A loop lysine, flanked by aspartates from the binder, is the most distinctive residue of this site on a Streptomyces cupin. The binder is an antibody Fv. All structures and outcomes here are computed, with each effect inferred by comparing predicted interfaces and none measured.

Target sequence: MDAKPVNLTEALASFDDVYSPRIVARMNDYDVRIAHTAGEHVWHVHEDTDEFFLVLDGRFDVALRAADGTESTVELHKGDTFVVPKGVEHKPSSPGGSILMFEPSGTKSTGDRHDGDIPDHVDSTTGHALS

Starting Fv: VH: EVQLVQSGAEVKKPGESLKISCKGSGYSSNGGYLGWVRQMPGKGLEWMGIITISVNIKRYSPSFQGQVTISADKSITTAYLQWSSLKASDTAMYYCARAAGGFLHYYAHWGQGTLVTVSS VL: DIVMTQTPLSSPVTLGQPASISCRSSQSLLDALGITDLYWLQQRPGQPPRLLIYEVSNRLSGVPDRFSGSGAGTDFTLKISRVEAEDVGVYYCMQGLEEPPTFGGGTKVEIK

Backbone model:
């Protein structure tokens, strides 16, 4: 086993794109991913998987849409964790920061489905190798 | 390599407007946090504010809120610092700095500075 | 705002001798992740600031190992084990825990 530790400060320094997750580790069939956050993501949903967030820096807001269409927003700060349950539509946004995510390998950043056009600054991906 | 190149020195009179620039290269136009820092003659450093260029989201130090405007042009990876009416007390060196490493205030890259002189 | 206090204001040293710079914050800089958001910058005469150390003690690539940072909570130190001519300049601590990030008043290192 030649695995080496990954320093998150250095890993986040190795790329600049917002909402363009990098895979820093795999555990079982899950990815540990990191991303820079700024501006609005897209409303999306993961029908069969939960999505875990940990805020590494700054602020990360998660707008949620209940089954009846009611919207609410969870405001997350550095050190906060939050799980968006499977089937819950959500839209992340941030004034600036970074996050760590934990979700099944192959999970698409824009969900199984999404509302409208994907913003220019959002990368629709199943995760990139850390370069 | 990341580089930040600032516009040249300015000599202005009180009441005039001014817009100085900070052009970045060596990183993605879809990312980047860029801060502005003032250094008054013979004094230390003061954080003025920060902008996320790709999405044009800005925040200001309370001391500079309403005193300056921070803006950006994503298409040329350039941030701006702007005054509508300069004062003599605005005489200072102004630095832009790029936050790297995924932490908003990890200013690993700095521009060369723009000297602004405001006098009658 | 978090107040950052540096001592001494000026540190004249003989070439090859150590220098030690102190920085004290008005509150703990330890964040919710257990990281201490304390930075050290160097500003050589006529030059922009340069980041030397992040998170108390981590040197940026290209920073000589004669620079070392230490401390915890509210009390921090930057040491230069053997001052060289190129180390002349003003050194600033900065906190990144809260906005606005704030700087210490600076410590001038000069050769006597």
């Amino acid at each position: 086993m030649d695995a080496k530790p990954v320093n998150l400060t250095e890993a986040l320094a190795s790329f600049d794109d917002v909402y363009s997750p990098r895979i820093v580790a795999r555990m079982n069939d899950y990815d540990v991913r990191i991303a820079h956050t700024a501006g609005e993501h897209v409303w999306h949903v993961h029908e069969d998987t939960d999505e875990f967030f940990l805020v590494l820096d700054g602020r990360f807001d998660v707008a949620l849409r209940a089954a009846d269409g009611t919207e609410s927003t969870v405001e997350l700060h550095k050190g906060d964790t939050f799980v968006v349950p499977k089937g819950v539509e959500h839209k992340p946004s941030s004034p600036g920061g970074s996050i760590l995510m934990f979700e099944p390998s192959g999970t698409k950043s824009t969900g199984d489905r999404h509302d409208g056009d994907i913003p220019d600054h959002v990368d629709s991906t199943t995760g990139h190798a850390l370069s | 390599e990341v580089q930040l190149v600032q516009s040249g020195a300015e000599v202005k009179k009180p009441g005039e407007s001014l817009k100085i620039s900070c052009k970045g290269s060596g990183y993605s136009s879809n990312g980047g946090y860029l801060g502005w820092v003032r250094q008054m003659p013979g004094k230390g450093l003061e954080w003025m504010g920060i902008i996320t260029i790709s999405v044009n989201i800005k925040r200001y130090s309370p001391s500079f809120q309403g005193q300056v405007t921070i803006s950006a042009d994503k298409s040329i990876t350039t941030a701006y610092l702007q005054w509508s009416s300069l004062k003599a007390s605005d005489t200072a060196m102004y630095y832009c700095a790029r936050a790297a490493g995924g932490f908003l205030h990890y200013y690993a890259h700095w521009g060369q500075g723009t000297l602004v002189t405001v006098s009658s | 705002d978090i107040v950052m206090t540096q001592t001494p204001l000026s540190s004249p040293v003989t070439l090859g001798q150590p220098a030690s710079i102190s920085c004290r914050s008005s509150q703990s800089l330890l964040d919710a992740l257990g990281i201490t958001d304390l930075y050290w910058l160097q500003q050589r005469p006529g030059q922009p600031p340069r980041l030397l150390i992040y998170e108390v003690s981590n040197r940026l690539s290209g920073v000589p190992d004669r620079f070392s940072g230490s401390g915890a909570g509210t009390d921090f130190t930057l040491k230069i084990s053997r001052v060289e001519a190129e180390d002349v300049g003003v050194y600033y601590c900065m906190q990144g825990l809260e906005e606005p990030p704030t700087f210490g008043g600076g410590t001038k290192v000069e050769i006597k």

Binder residues carry the prefix VH or VL, and unprefixed residues belong to the target. Numbering is sequential along each chain and follows no antibody scheme.

In the starting design, the first lead, VL Asp31 and VL Asp37 form salt bridges with that lysine, Lys78. CDR-H1 hydrogen-bonds to Asp17 and Val18, CDR-H2 covers Ala38 and Pro95, and CDR-H3 reaches Thr9, Asp16 and Asp57.

## Step 1: VH position 101

VH p.Gly101Pro is worth a look, because it is predicted to impair binding severely. VH Gly101, in CDR-H3, grazes the helical residues Thr9, Leu12 and Ala13. The proline variant cannot be placed reliably on the target, so its contacts are unknown. Proline restricts the backbone and removes its amide hydrogen, either of which may disturb this loop. Glycine is retained.

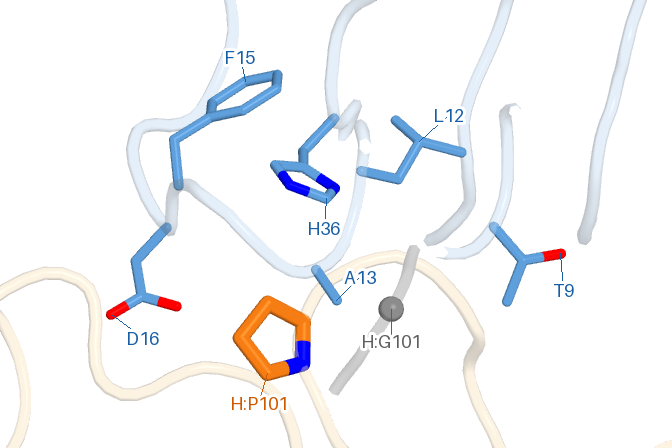
VH p.Gly101Pro near Thr9, Leu12, Ala13 and His36, with the old side chain gray, the new one orange and target residues blue. Dashes in these pictures mark polar contacts in a single prediction; a bond that most other predictions lack is treated as absent in the text.

## Step 2: VH position 55

Benchmarked against the current lead, the VH p.Val55Asn variant ranks lower for predicted binding. VH Val55, in CDR-H2, rests against Ala38, Gly39 and His121. The variant yields no dependable pose, but a polar amide plausibly suits this largely nonpolar contact less well. Valine stays.

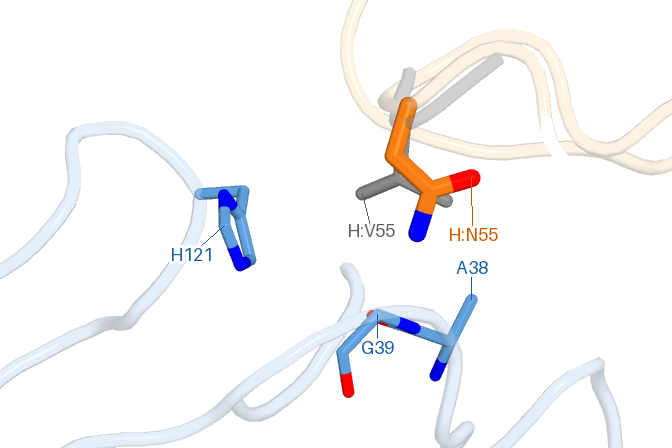
VH p.Val55Asn beside Ala38, Gly39 and His121.

## Step 3: VL position 55

The complex bearing VL p.Glu55Val is likely looser than that of the current lead, according to the prediction. VL Glu55, in CDR-L2, hydrogen-bonds to Thr9, which a valine side chain cannot do. That may explain the decline, although the variant's position on the target is uncertain. The mutation is dropped.

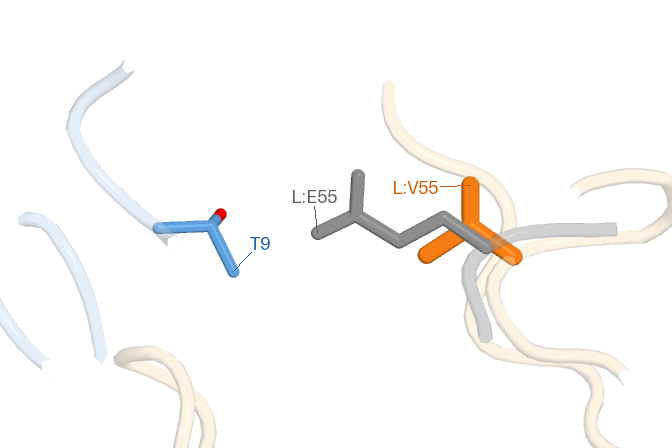
VL p.Glu55Val beside Thr9.

## Step 4: VH position 27

Put simply, VH p.Tyr27Ser is expected to leave the binder sticking about as tightly as before. VH Tyr27, in CDR-H1, only brushes Asp16, and serine makes no consistent contact. VH Ser28 loses its hydrogen bond to Asp17, while VH Arg98 gains packing against Asp16 and VH Ala100 against Ala13. The ring seems to contribute little, or these shifts cancel. The current lead is unchanged.

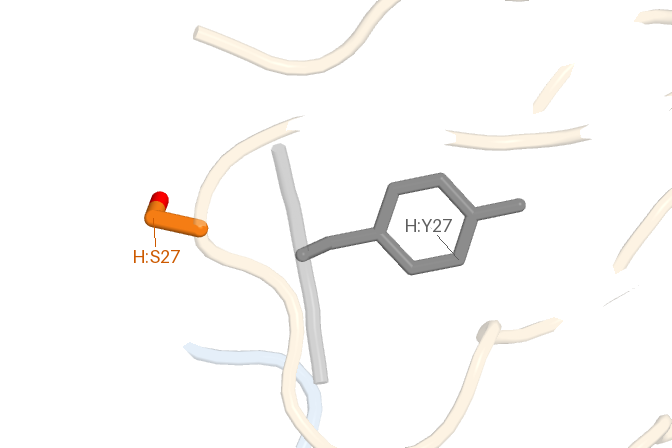
VH p.Tyr27Ser, with the old binder laid onto the new pose and no target residue near enough to draw.

## Step 5: VL position 32

Should VL p.Ala32Tyr be adopted, the target is predicted to be held far more weakly. VL Ala32 lightly touches Lys78 and Gly79 from its place next to the salt-bridging VL Asp31. No trustworthy pose emerges with tyrosine, so crowding of CDR-L1 around the lysine is only a possible cause. Alanine is kept.

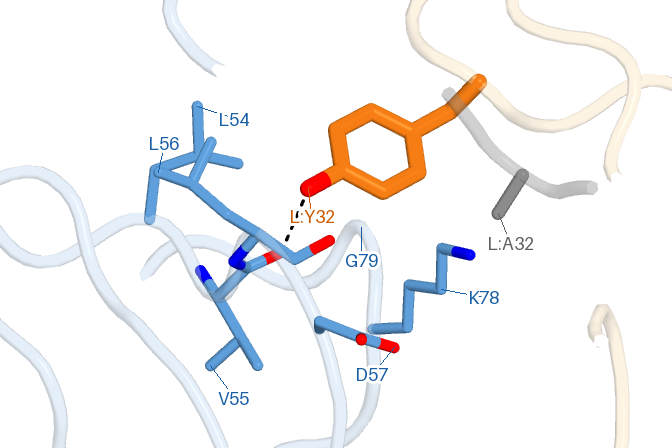
VL p.Ala32Tyr near Leu56, Asp57, Lys78 and Gly79.

## Step 6: VH position 103

VH p.Phe103Leu merits a look, because it improves predicted binding. In CDR-H3, VH Phe103 lies against Thr9 and Asp57, whereas leucine contacts Thr9, Leu12 and Ala13. The smaller, branched side chain appears to fit this helix face better.

Elsewhere, VH Leu104 gains packing against Asp57 and loses it against Gly96, and VL Glu55 settles onto Thr9. VH Val55 loses its packing against Gly39, and the VH Gly102 backbone its hydrogen bond to Ser98. The variant becomes the current lead.

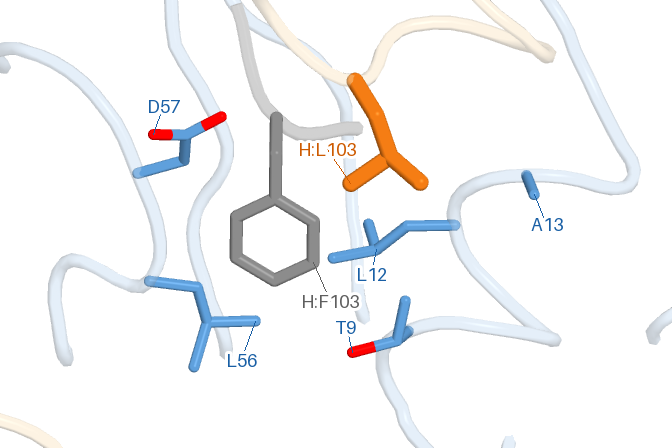
VH p.Phe103Leu among Thr9, Leu12, Ala13 and Asp57.

## Step 7: VH position 54

Compared with the current lead, the VH p.Ser54Ala variant ranks higher for computed binding. VH Ser54 skims Val18, and alanine has no persistent target contact, but the neighbouring VH Val55 regains its packing against Gly39. The benefit may therefore be indirect, arising from how CDR-H2 sits. The mutation is carried forward.

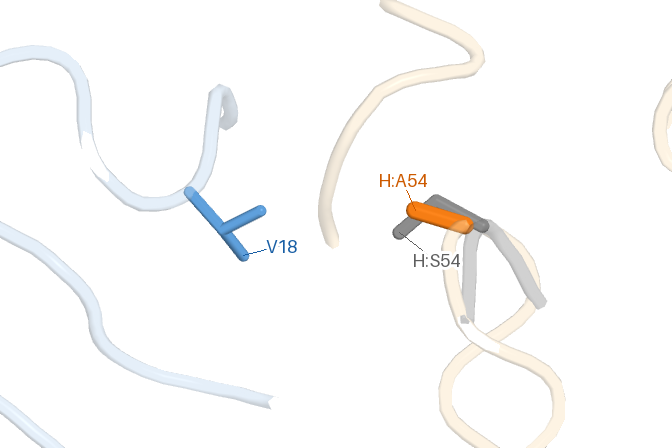
VH p.Ser54Ala near Val18.

## Step 8: VH position 52

With VH p.Thr52Ile, the modelled complex is likely tighter than with the current lead. Both side chains pack against Ala38, so no new contact accounts for the gain. Replacing a hydroxyl with hydrocarbon, while keeping the β-branch, may better complement the target's methyl group. The mutation joins the current lead.

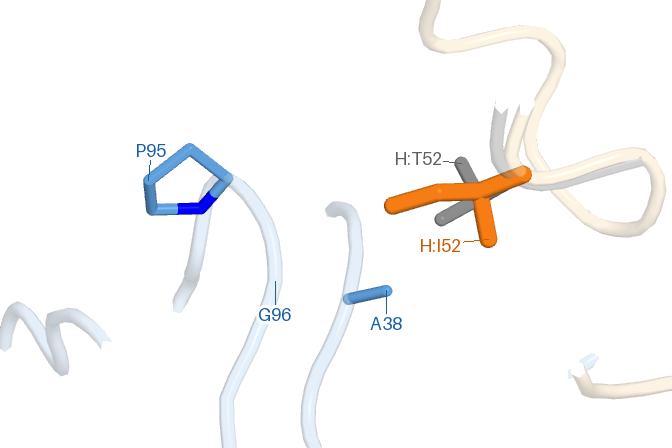
VH p.Thr52Ile beside Ala38, Pro95 and Gly96.

## Step 9: VL position 32

In short, VL p.Ala32Gly is predicted to make the binder stick less tightly. Alanine grazes Lys78, and glycine grazes both Lys78 and Gly79. Farther away, backbone hydrogen bonds from VH Gly101 to Ala13 and VH Gly102 to His36, both present in the current lead, disappear, as does the packing of VH Leu103 against Thr9.

New contacts of VH Leu103 with Gly96, VH Tyr106 with Ala13 and VL Tyr54 with Glu10 apparently do not compensate. Alanine, which is retained, may steady CDR-L1 better than glycine while avoiding the bulk of tyrosine.

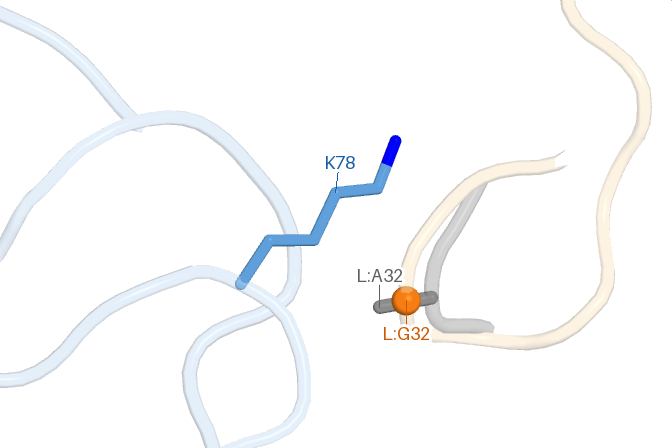
VL p.Ala32Gly beside Lys78.

## Step 10: VL position 33

Should VL p.Leu33Ser be adopted, a weaker hold on the target is expected. VL Leu33 spans Leu56, Lys78 and Gly79, while serine reaches only Lys78. The lost hydrophobic cover beside the salt bridges probably outweighs a new hydrogen bond between VH Ser29 and Asp16. Leucine stays.

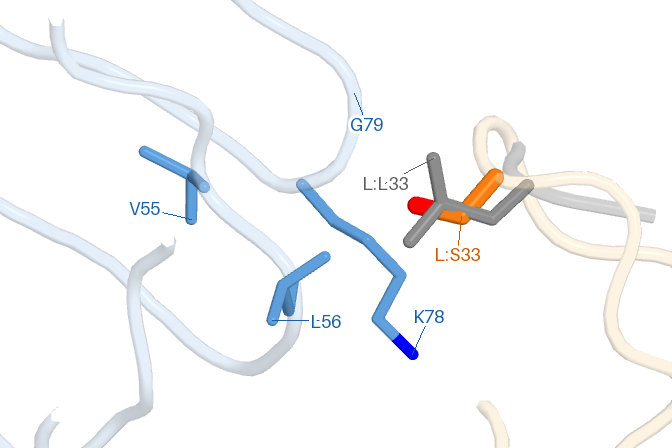
VL p.Leu33Ser near Val55, Leu56, Lys78 and Gly79.

## Step 11: VH position 52

VH p.Ile52Phe deserves attention, because it greatly impairs predicted binding. Phenylalanine keeps the contact with Ala38 and extends to Gly96, but VH Gly101 loses its hydrogen bond to Ala13. The ring may be too large for the space isoleucine fills, unsettling CDR-H3 despite the added contact. The mutation is not kept.

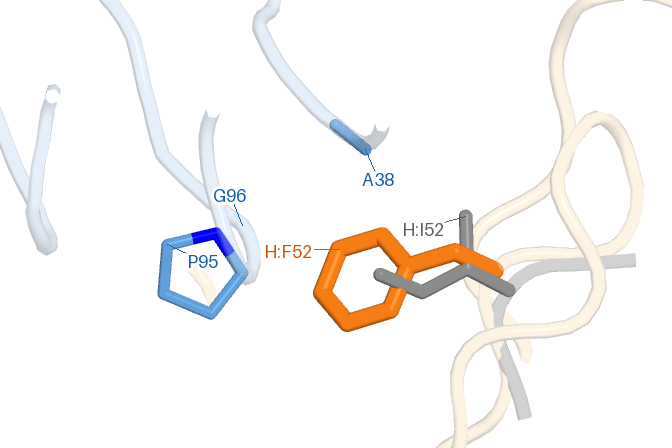
VH p.Ile52Phe beside Ala38, Pro95 and Gly96.

## Step 12: VH position 101

Benchmarked against the current lead, the VH p.Gly101Ala variant ranks lower for modelled binding. Glycine's backbone pairs with that of Ala13, whereas alanine's pairs with Gly97 and the residue packs against His36. The VH Gly102 backbone also gains a hydrogen bond to Ser98. Even a methyl group seems enough to draw this position away from the helix, and glycine is retained.

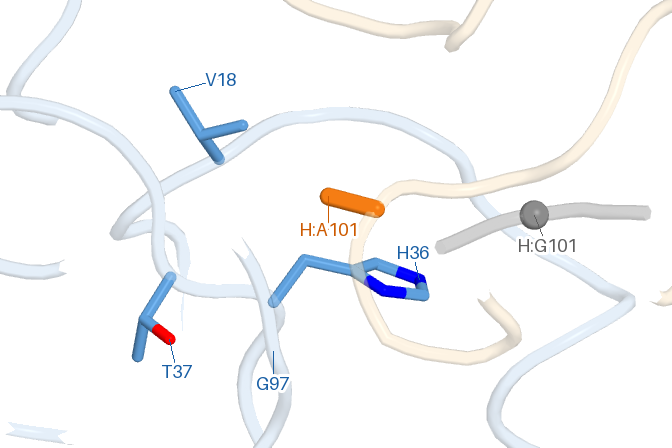
VH p.Gly101Ala near Val18, His36, Thr37 and Gly97, with the old binder laid onto the new pose.

## Step 13: VH position 101

The complex bearing VH p.Gly101Tyr is predicted to be far looser than that of the current lead. Tyrosine lies against Leu12, His36 and Ser98, but the backbone bond to Ala13 is gone. Together with the proline and alanine results, this suggests that the loop needs glycine's small size or backbone freedom. The current lead stands.

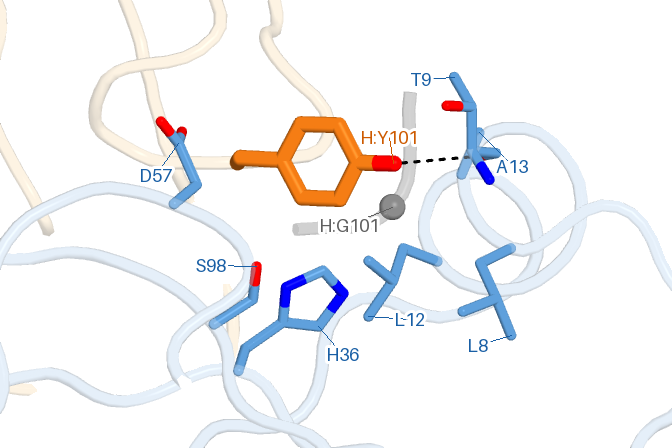
VH p.Gly101Tyr near Leu12, Ala13, His36 and Ser98, with the old binder laid onto the new pose.

## Step 14: VH position 33

Put simply, VH p.Tyr33Arg is expected to make the binder stick much less tightly. VH Tyr33, in CDR-H1, hydrogen-bonds to the backbones of Thr37 and Gly97 in the starting design, but only brushes these residues and Gly96 in the current lead. Arginine leans on His36, while VH Gly101 loses its bond to Ala13 and VH Leu103 its packing against Thr9. A long, charged side chain without an acidic partner may disturb CDR-H3. Tyrosine is kept.

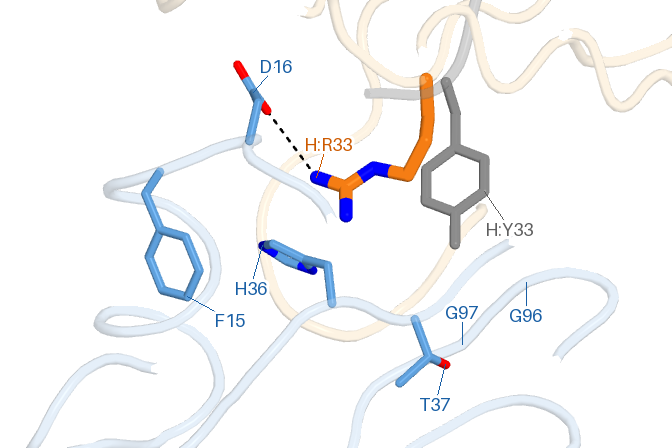
VH p.Tyr33Arg near His36, Thr37, Gly96 and Gly97.

## Step 15: VH position 100

If VH p.Ala100Tyr is adopted, the target is predicted to be held more weakly. Either residue packs against Ala13, but with tyrosine the adjacent VH Gly101 no longer hydrogen-bonds to it. The larger side chain may prop the loop away from the helix. Alanine stays.

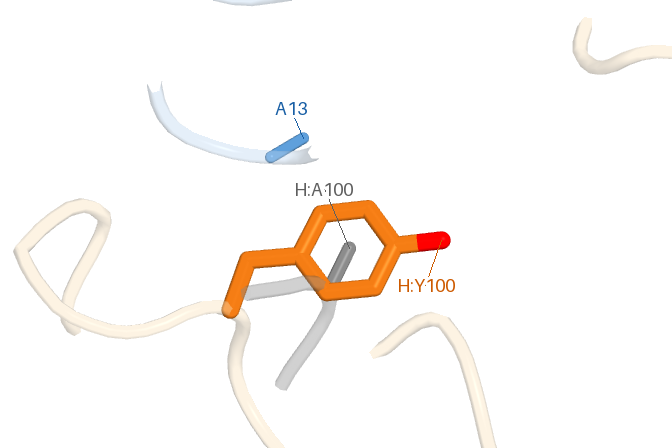
VH p.Ala100Tyr beside Ala13.

## Step 16: VH position 52

VH p.Ile52Leu is worth examining, because it impairs computed binding. Isoleucine sits against Ala38, whereas its isomer only skims Ala38, Pro95 and Gly96. Given the threonine and phenylalanine results, this position seems to favor a combination of hydrophobicity, moderate size and β-branching. Isoleucine is retained.

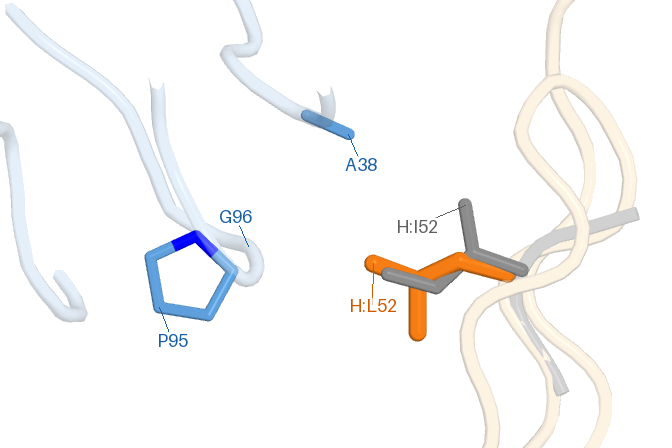
VH p.Ile52Leu beside Ala38, Pro95 and Gly96.

## Step 17: VH position 103

Set against the current lead, the VH p.Leu103Phe variant ranks lower for predicted binding. The restored phenylalanine keeps Thr9 and Leu12 but exchanges Ala13 for Asp57. Ala13 also loses its packing with VH Ala100 and its hydrogen bond with VH Gly101. As in step 6, leucine appears to seat CDR-H3 better on the helix, and it is kept.

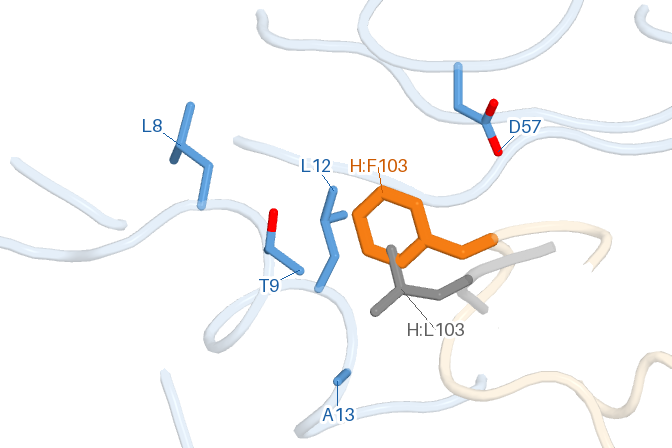
VH p.Leu103Phe among Thr9, Leu12, Ala13 and Asp57.

## The resulting design

The best design overall is the lead from step 8, VH p.Thr52Ile + p.Ser54Ala + p.Phe103Leu. It ranks far above the starting design for predicted binding, and its interface is modelled with confidence.

Final Fv: VH: EVQLVQSGAEVKKPGESLKISCKGSGYSSNGGYLGWVRQMPGKGLEWMGIIIIAVNIKRYSPSFQGQVTISADKSITTAYLQWSSLKASDTAMYYCARAAGGLLHYYAHWGQGTLVTVSS VL: DIVMTQTPLSSPVTLGQPASISCRSSQSLLDALGITDLYWLQQRPGQPPRLLIYEVSNRLSGVPDRFSGSGAGTDFTLKISRVEAEDVGVYYCMQGLEEPPTFGGGTKVEIK

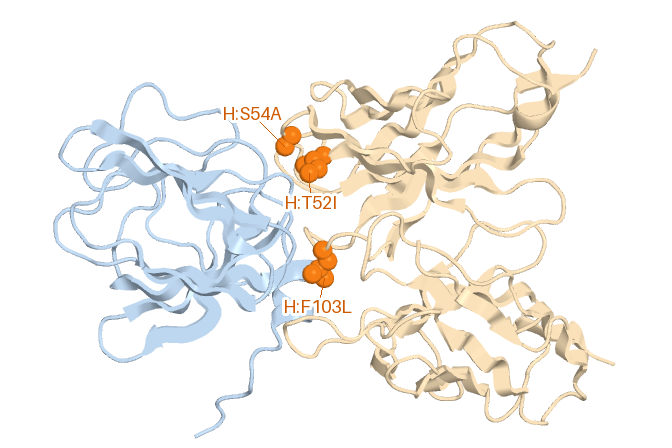
The whole final complex, with the target pale blue, the binder pale orange and the side chains that differ from the start as orange spheres.

The predictions favor a CDR-H3 that lies close to the target helix, with alanine at VH 100, glycine at VH 101 and leucine at VH 103 against Thr9, Leu12 and Ala13. Every variant seen to lose the backbone bond between VH Gly101 and Ala13 ranks lower, although that loss may be a sign of poor fit as much as a cause. Around Ala38, the preference is for nonpolar, β-branched side chains, isoleucine at VH 52 and valine at VH 55, supported by alanine at VH 54.

At Lys78, the favored arrangement places hydrophobic VL Leu33 and small VL Ala32 beside the salt bridges from VL Asp31 and VL Asp37. Those bridges, like the one from VH Arg98 to Asp16, are present in both the starting and final models but are not tested by mutation. At Thr9, the hydrogen-bonding VL Glu55 is preferred to valine.

The predictions disfavor replacing VH Gly101, putting aromatic rings at VH 52, VH 100, VH 103 or VL 32, and introducing arginine at VH 33 or glycine at VL 32. They also argue against polar side chains in place of the hydrophobic ones at VH 52, VH 55 and VL 33.